# Reshaping a minibinder for a bacterial transcriptional regulator

The target was a transcriptional regulatory protein from Pseudomonadota, or possibly one domain of it. The site lay mostly along one helix, where small alanines sat among charged and larger hydrophobic side chains.

Target sequence: MLHPSAADILNELRQAIIDGAFPAGTELRQNALAERHGVDPALIRSALLQLDAEGLVRILPGIGAVVSSISREEIDDVFDLRVILEPRLLRRAVPALTAADFARIETIHHLFIGAVAASDMARWGALNAELHLAIYTHARLPRSLRIVTGLLQTCDRYTRLQLSTTPSPGRAEREHGTLIALCRRGEIDAACRVLTTHIDGVRADLHAALA

Starting minibinder: SFFSPKVEQVYKETAKIVEIFFKDDDVDDDDVDKNADEFDDNVDTNLSDEEFVKAIILLLRFAKSFVLMNKDKRKQKLFVKFVLKQISLLIKAR

Folding the sequences together gives this model.
């Protein structure tokens, strides 16, 4: 590459923010970044505007941007929606789950256990989302499922930005195992309670990381 | 999705056979052999290392789920026999 594109700069800055090289509150000064990368400040500004649209930075007009932190209020808004919507999805899906569905769910859970053991945070988060979505697959509530898919992706980003390691690896594994077993037995009320406890446990982990 | 197209085919072919064994009270060893042959005909066994590991885990979890959800011991043994045949097929293809 002779000259970095706006996309190259965007990807580099995004990764630096996610990896913690630019911690929350770090000022990303437009002109300093332009000099460092040997590019027109307009390319840096374009990258910072895209990062702002992604929620990773907040624009400082005429100066650059500051790396966003995730507020406790924002976390609670997202997790309140999960606690409302996910038990509803679970209740509808569980009676329709087949042996084949459980084979898929159990496969994802097995690989999740491996990702936790390896401290592979990116893989852990993706498998967590896939596990929940596999359980909800037959809820027949497509709008709710679309919303929850987005919420799970948002929570994956929160955990990657705010947590350096899996904060309670054994707890997540046990809660998922209990949830799957209750779903298989058709114990829907108990499954909803375990699901809610699990969701609130992740919320508590994120709040602790912000303290 | 989480499964590649090849692993998804393993899932789909196995799921069909689960349903046959769940619903058919007269399933026997001939049905195991017939469905194993159909599985072999429909599944691409040229799997990457990652696909192979996922397929093996998936087949084992099918056996577990069948045993937990169908209490007919005769059917359990027949389905586990089917699963072991498919695992052997995938291992031989390596």
């Amino acid at each position: 590459m002779l000259h970095p594109s706006a996309a190259d700069i965007l990807n580099e800055l995004r990764q630096a923010i996610i990896d913690g090289a630019f911690p929350a509150g770090t000022e990303l000064r437009q002109n300093a970044l332009a000099e460092r990368h040997g590019v027109d400040p307009a390319l840096i500004r374009s990258a910072l505007l895209q990062l702002d649209a992604e929620g990773l930075v907040r624009i400082l007009p005429g100066i650059g941007a500051v790396v966003s932190s995730i507020s406790r209020e924002e976390i609670d808004d997202v997790f309140d929606l999960r606690v409302i919507l996910e038990p509803r999805l679970l209740r509808r899906a569980v009676p329709a789950l087949t042996a084949a569905d459980f084979a898929r769910i159990e496969t994802i859970h097995h690989l999740f256990i491996g990702a936790v053991a390896a401290s592979d945070m990116a893989r852990w988060g993706a498998l967590n989302a896939e596990l929940h979505l596999a359980i909800y697959t037959h809820a027949r509530l497509p709008r709710s499922l679309r919303i929850v898919t987005g919420l799970l992706q948002t929570c994956d980003r929160y955990t990657r930005l705010q947590l350096s390691t899996t904060p309670s690896p054994g707890r997540a594994e046990r809660e998922h195992g209990t949830l799957i077993a209750l779903c298989r037995r058709g114990e829907i009320d108990a499954a909803c309670r375990v699901l809610t406890t699990h969701i609130d446990g992740v919320r508590a982990d994120l709040h602790a990381a912000l303290a | 999705s989480f499964f590649s197209p090849k692993v998804e085919q393993v899932y789909k072919e196995t799921a069909k056979i689960v349903e046959i064994f769940f619903k058919d009270d007269d399933v026997d060893d001939d049905d195991v052999d017939k469905n194993a042959d159909e599985f072999d005909d429909n599944v691409d066994t040229n799997l990457s290392d990652e696909e192979f590991v996922k397929a093996i885990i998936l087949l084992l979890r099918f056996a577990k789920s069948f045993v937990l959800m169908n209490k007919d011991k005769r059917k359990q043994k027949l389905f586990v026999k089917f699963v072991l045949k498919q695992i052997s097929l995938l291992i031989k293809a390596r």

The binder had 94 residues, and the target residues named here all have higher numbers. Its opening loop and helices 1 and 3 met the target from T98 to L111, also reaching L127, E130 and R184. All structures and binding outcomes were computed, not measured in a laboratory.

## Candidate 1: F22L and K64Y

Binder F22, in helix 1, rested on target A99, while K64, in helix 3, formed a salt bridge with E106. The candidate was predicted to bind worse than the start, which remained the running best. It had no reliable placement on the target. Tyrosine cannot replace lysine's charge, and leucine may have fallen short of A99.

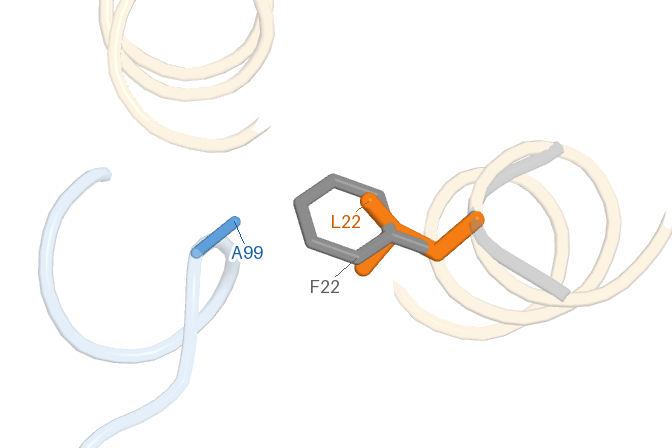
F22L near target A99, overlaid on the earlier design's pose, with the old side chain gray, the new one orange and target residues blue. In every panel, a dashed line is a polar contact in that particular model; the text goes by what most predictions agree on, which may be fewer bonds.

## Candidate 2: A15T and L58G

A15 in binder helix 1 grazed target A100, and L58 in helix 3 covered A103. Predicted binding was worse, with no dependable pose. Glycine removes the side chain and tends to loosen helices, a plausible cost, though the threonine may also have contributed.

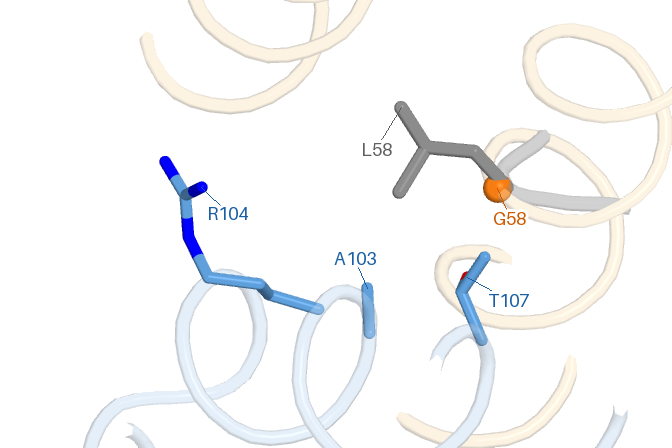
L58G near target A103, R104 and T107, overlaid on the earlier pose.

## Candidate 3: E8Y and I57Q

The binder's E8, in helix 1, made a salt bridge with target R104, and I57, in helix 3, lay against T107 and H110. This pair was predicted to bind worse, and its position was uncertain. Giving up a charge pair, making a hydrophobic contact polar, or both could explain it.

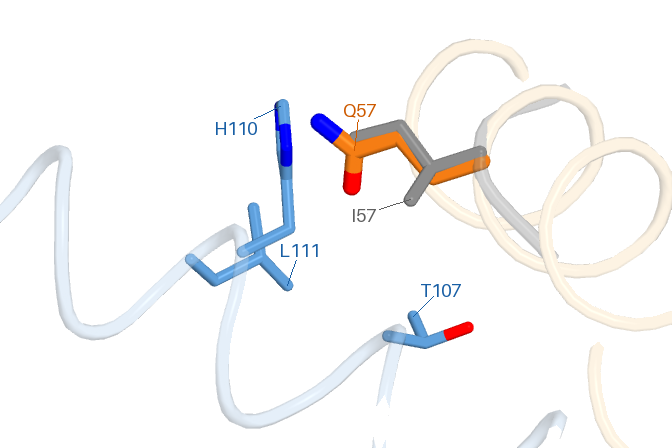
I57Q beside target T107, H110 and L111, overlaid on the earlier pose.

## Candidate 4: E50W and L58I

Both swaps fell in binder helix 3, where E50 brushed target R123 and L58 met A103. The outcome was worse predicted binding, without a clear docking position. Tryptophan removed a negative charge near an arginine, and isoleucine, which branches closer to the backbone than leucine, may have fitted less comfortably.

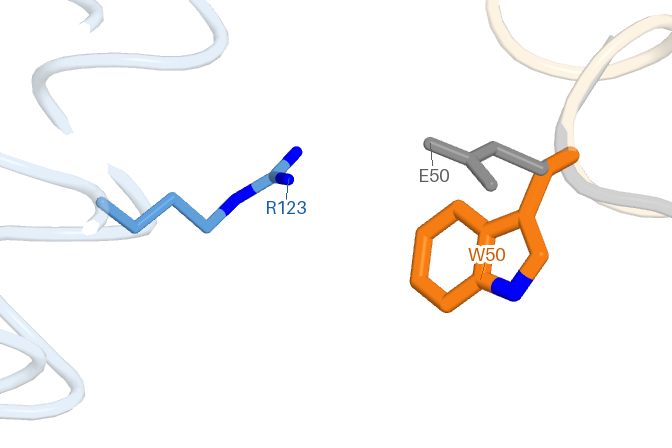
E50W near target R123, overlaid on the earlier pose.

## Candidate 5: F3Y and F62K

F3 in the binder's opening loop leaned on target R104 and T107, while F62 in helix 3 covered A100 and A103. The candidate was predicted to bind worse and could not be placed reliably. A charged lysine probably suited the alanine patch poorly, although its effect was not separated from the tyrosine's.

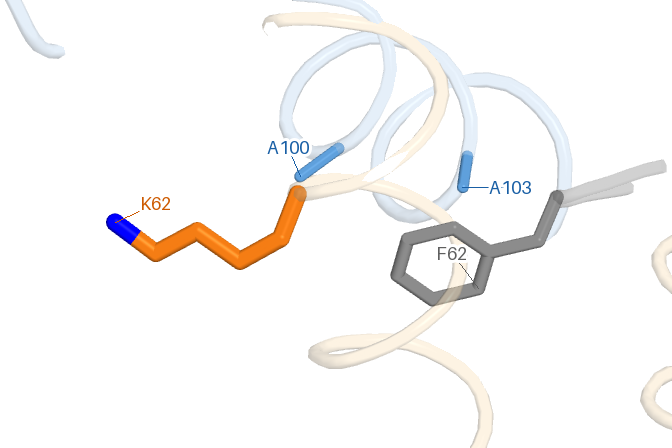
F62K by target A100 and A103, overlaid on the earlier pose.

## Candidate 6: F3L and E50L

Leucines replaced binder F3, which lay on target R104 and T107, and E50, which skimmed R123. Binding was predicted to be worse, and no trustworthy contacts emerged. The flat ring against R104 or the acid near R123 may have been missed.

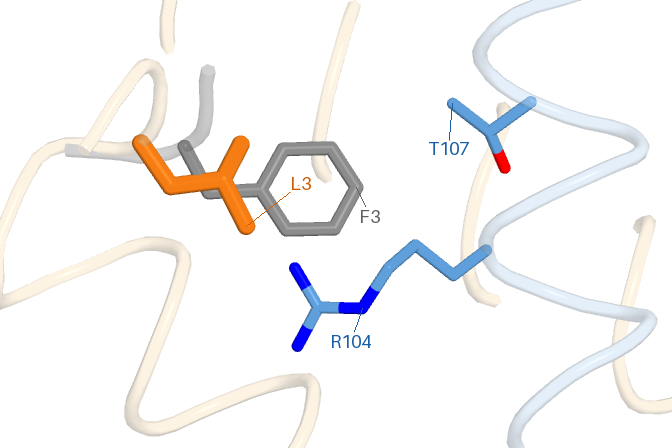
F3L beside target R104 and T107, overlaid on the earlier pose.

## Candidate 7: F2I and S65D

Binder F2, in the opening loop, nestled among target I108, L111, L127 and E130, and S65, in helix 3, touched A99. Together the swaps gave worse predicted binding and an unresolved pose. Isoleucine may have filled less of that patch, while aspartate could have been repelled by nearby target E106.

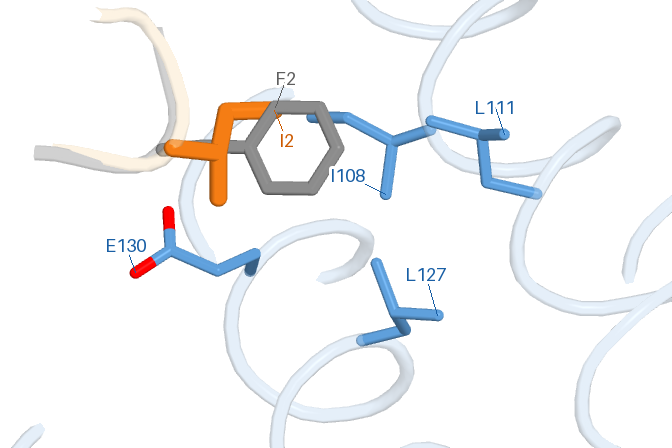
F2I among target I108, L111, L127 and E130, overlaid on the earlier pose.

## Candidate 8: F2Y and F62Y

Two binder rings each gained a hydroxyl: F2, against target I108, L111, L127 and E130, and F62, over A100 and A103. This version was predicted to bind worse, with no convincing placement. Burying a hydroxyl against alanine methyl groups may have been costly, but neither swap was isolated.

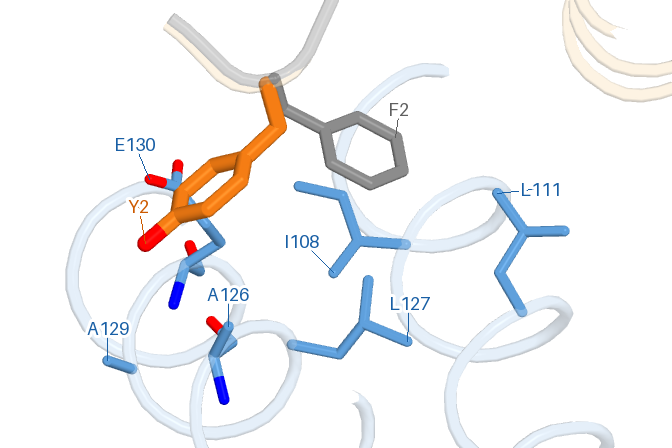
F2Y near target I108, L111, L127 and E130, overlaid on the earlier pose.

## Candidate 9: F22E and V53F

Binder F22 rested on target A99, whereas V53, in helix 3, had no consistent contact. The candidate was predicted to bind far better and became the running best, carrying both swaps forward. F53 now reached target L111, while E22 only grazed A99. The larger ring plausibly extended the hydrophobic interface, though the glutamate may share the credit.

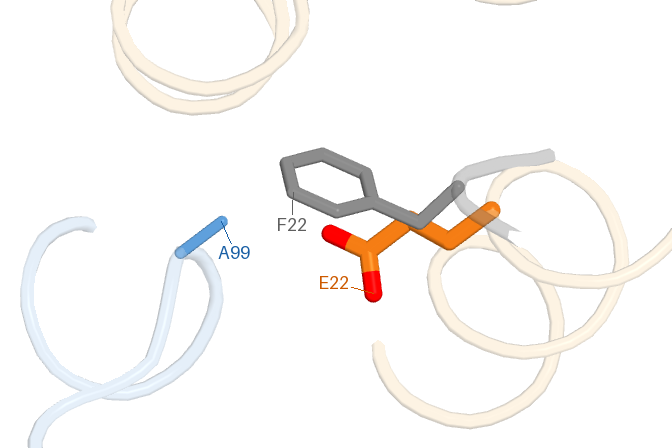
F22E beside target A99.

## Candidate 10: E8D and L58F

The binder's E8 paired with target R104, and L58 sat over A103. Predicted binding was far worse than for the new running best, and the pose became unreliable. The shorter aspartate may have struggled to reach R104, and phenylalanine may have crowded the closely fitted helices.

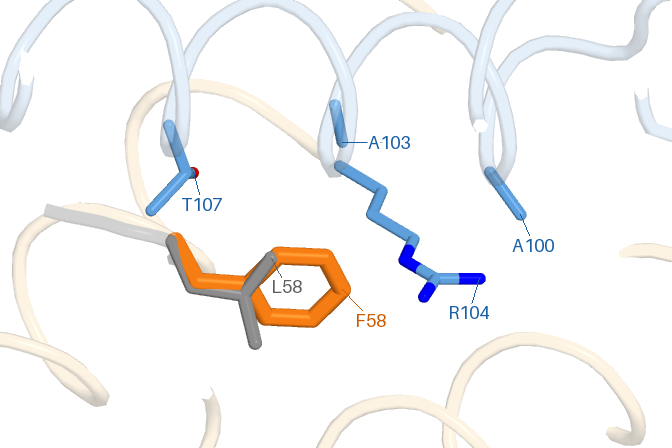
L58F near target A100, A103, R104 and T107.

## Candidate 11: V18A and L58A

Alanine replaced binder V18, in helix 1 and lightly touching target A99, and L58, which covered A103. The result was predicted to bind far worse, leaving its contacts uncertain. Smaller, larger and differently branched residues at 58 had now all accompanied losses. That suggested a preference for leucine's shape, although each came with a second swap.

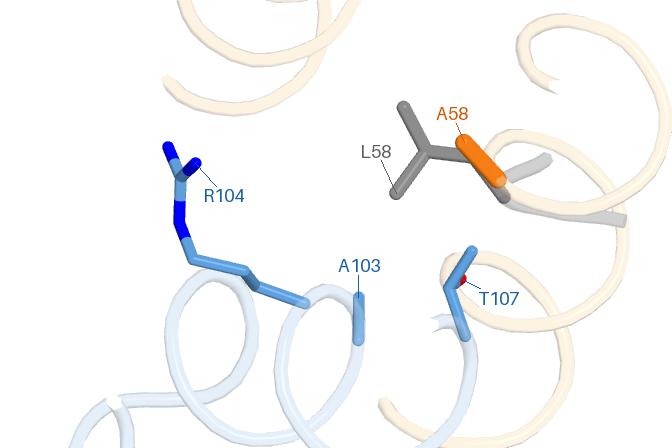
L58A near target A103, R104 and T107.

## Candidate 12: E50D and R61S

In the running best, binder E50 formed a salt bridge with target R123. R61, also in helix 3, lay across A103 and E106 and hydrogen-bonded to H110. With both shortened, the design was predicted to bind far better, and both swaps were kept.

D50 made no lasting contact, while S61 touched A103 and hydrogen-bonded to T107. Binder S65 also gained contact with target F102 and a hydrogen bond to the A103 backbone. Removing the bulky arginine may have let helix 3 settle closer, though the swaps were not tested separately.

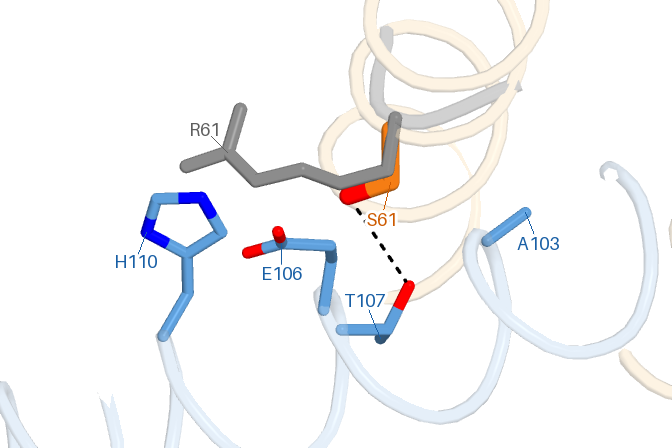
R61S among target A103, E106, T107 and H110.

## Candidate 13: S61M and S65F

Binder S61 touched target A103 and hydrogen-bonded to T107, while S65 met A99 and F102 and bonded to the A103 backbone. Predicted binding was about the same, so the running best stood. M61 lay on A103 and E106, and F65 spread over A99, F102, E106 and R184. Added packing may have offset the lost hydrogen bonds and binder F2's lost contact with I108.

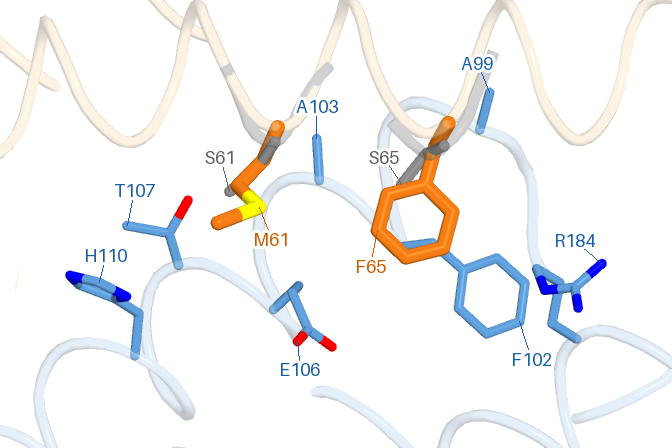
S65F and S61M with target A99, F102, A103, E106, T107, H110 and R184.

## Candidate 14: D29E and M69F

D29, in binder helix 2, had no regular target contact, while M69, in helix 3, lay against T98, A99, F102 and R184. The candidate was predicted to bind about as well and was not kept. E29 stayed out of the interface, and F69 retained methionine's partners, with some contacts shifting elsewhere along helix 3. Position 69 apparently accepted either large hydrophobic side chain.

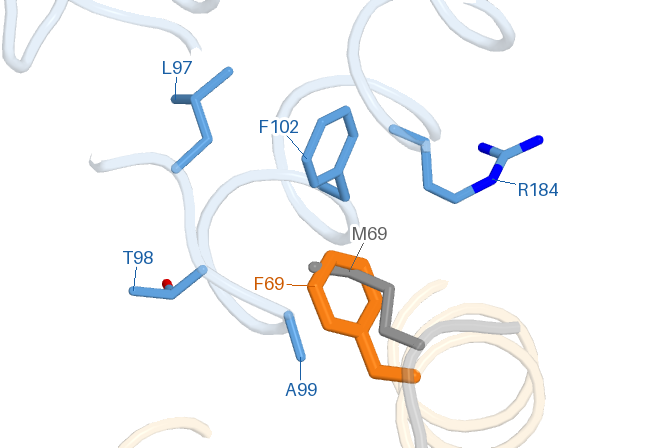
M69F near target L97, T98, A99, F102 and R184.

## Candidate 15: I57E and F62W

Binder I57 pressed against target T107 and H110, and F62 covered A100 and A103. These swaps made predicted binding far worse, with no credible pose. Glutamate may have buried a charge, and tryptophan may have been too large for the alanine patch.

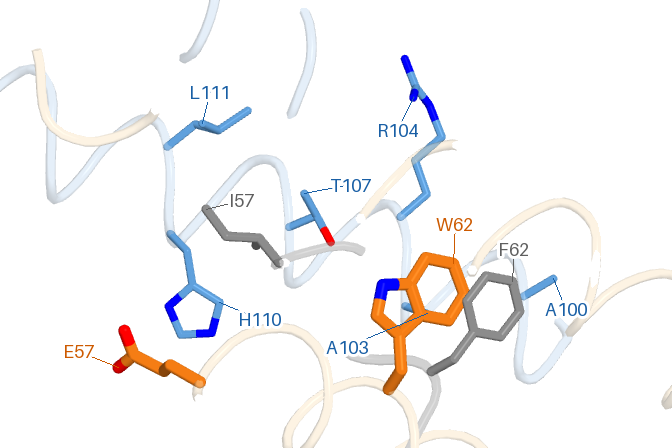
F62W and I57E with target A100, A103, R104, T107, H110 and L111.

## Candidate 16: F2Y and S65N

Binder F2 sat among target I108, L111, L127 and E130, while S65 touched A99 and F102 and hydrogen-bonded to the A103 backbone. This candidate was predicted to bind better, and both swaps joined the running best.

Y2 hydrogen-bonded to R104 and still met I108 and E130. N65 kept A99 and F102 and hydrogen-bonded to E106 and R184, although binder S61 lost its bond to T107. Neutral polar groups probably suited these charged neighbors. F2Y had also appeared in candidate 8, so that loss may have reflected F62Y or the earlier background.

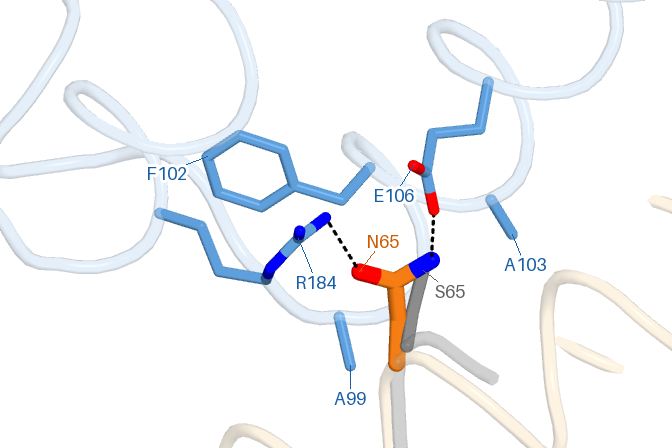
S65N among target A99, F102, A103, E106 and R184.

## Candidate 17: Y11K and K54I

Y11, in binder helix 1, rested on target A100 and R104 and hydrogen-bonded to the A100 backbone. K54, in helix 3, touched L111 and lay near the similarly charged R123. Binding was predicted to be far worse, and neither swap was kept.

K11 retained only R104, while I54 still met L111. The binder's opening loop also shifted: S1 bonded to R104, and Y2 traded R104 and I108 for L111 and L127. Losing the hold on A100 and placing lysine beside arginine probably outweighed any relief from repulsion at 54.

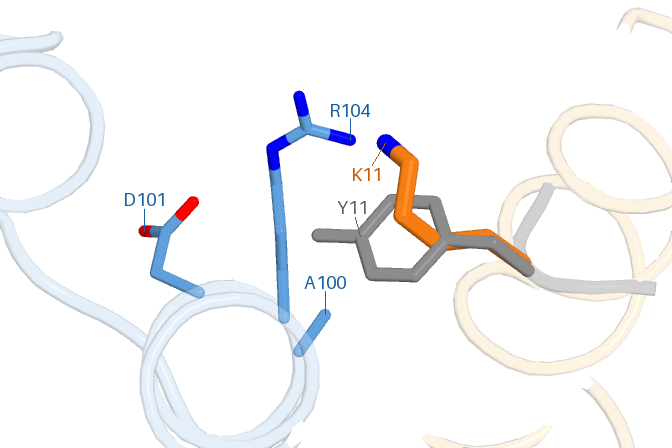
Y11K near target A100, D101 and R104.

## What this target wants from a binder

Candidate 16 was the overall best, predicted to bind far better than the start. It carried F2Y, F22E, E50D, V53F, R61S and S65N.

Final sequence: SYFSPKVEQVYKETAKIVEIFEKDDDVDDDDVDKNADEFDDNVDTNLSDDEFFKAIILLLSFAKNFVLMNKDKRKQKLFVKFVLKQISLLIKAR

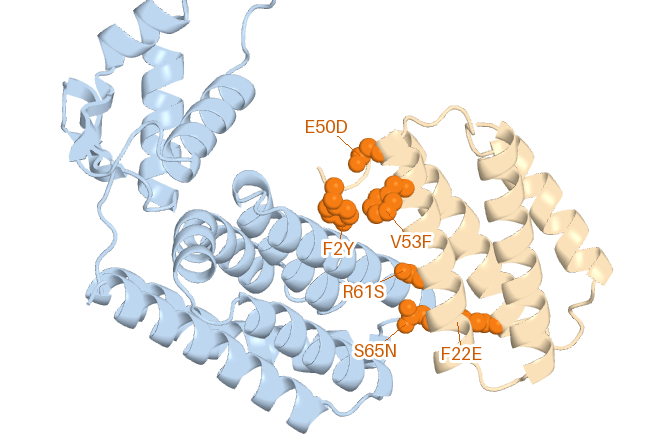
The final complex, with the target pale blue, the binder pale orange and side chains that differ from the start as orange spheres.

The predictions favored a closely fitted hydrophobic face on binder helix 3: L58 and F62 over the target's A100 and A103 patch, I57 against T107 and H110, and methionine or phenylalanine at 69 near F102. Phenylalanine at 53 and a small serine at 61 each accompanied a large predicted gain, though F53 was not among the final design's main contacts.

Around that face, they favored matched polar groups: binder E8 and Y2 toward target R104, Y11 on the A100 backbone, K64 toward E106, and neutral N65 between E106 and R184. An aromatic F3 added packing against R104 and T107.

They disfavored polar or charged residues at 57 and 62, a bigger ring at 62, reshaping L58, disturbing the salt bridges at 8 and 64, and introducing like charges at 11 or 65. Because every swap came paired with another, these preferences for individual positions remain inferences.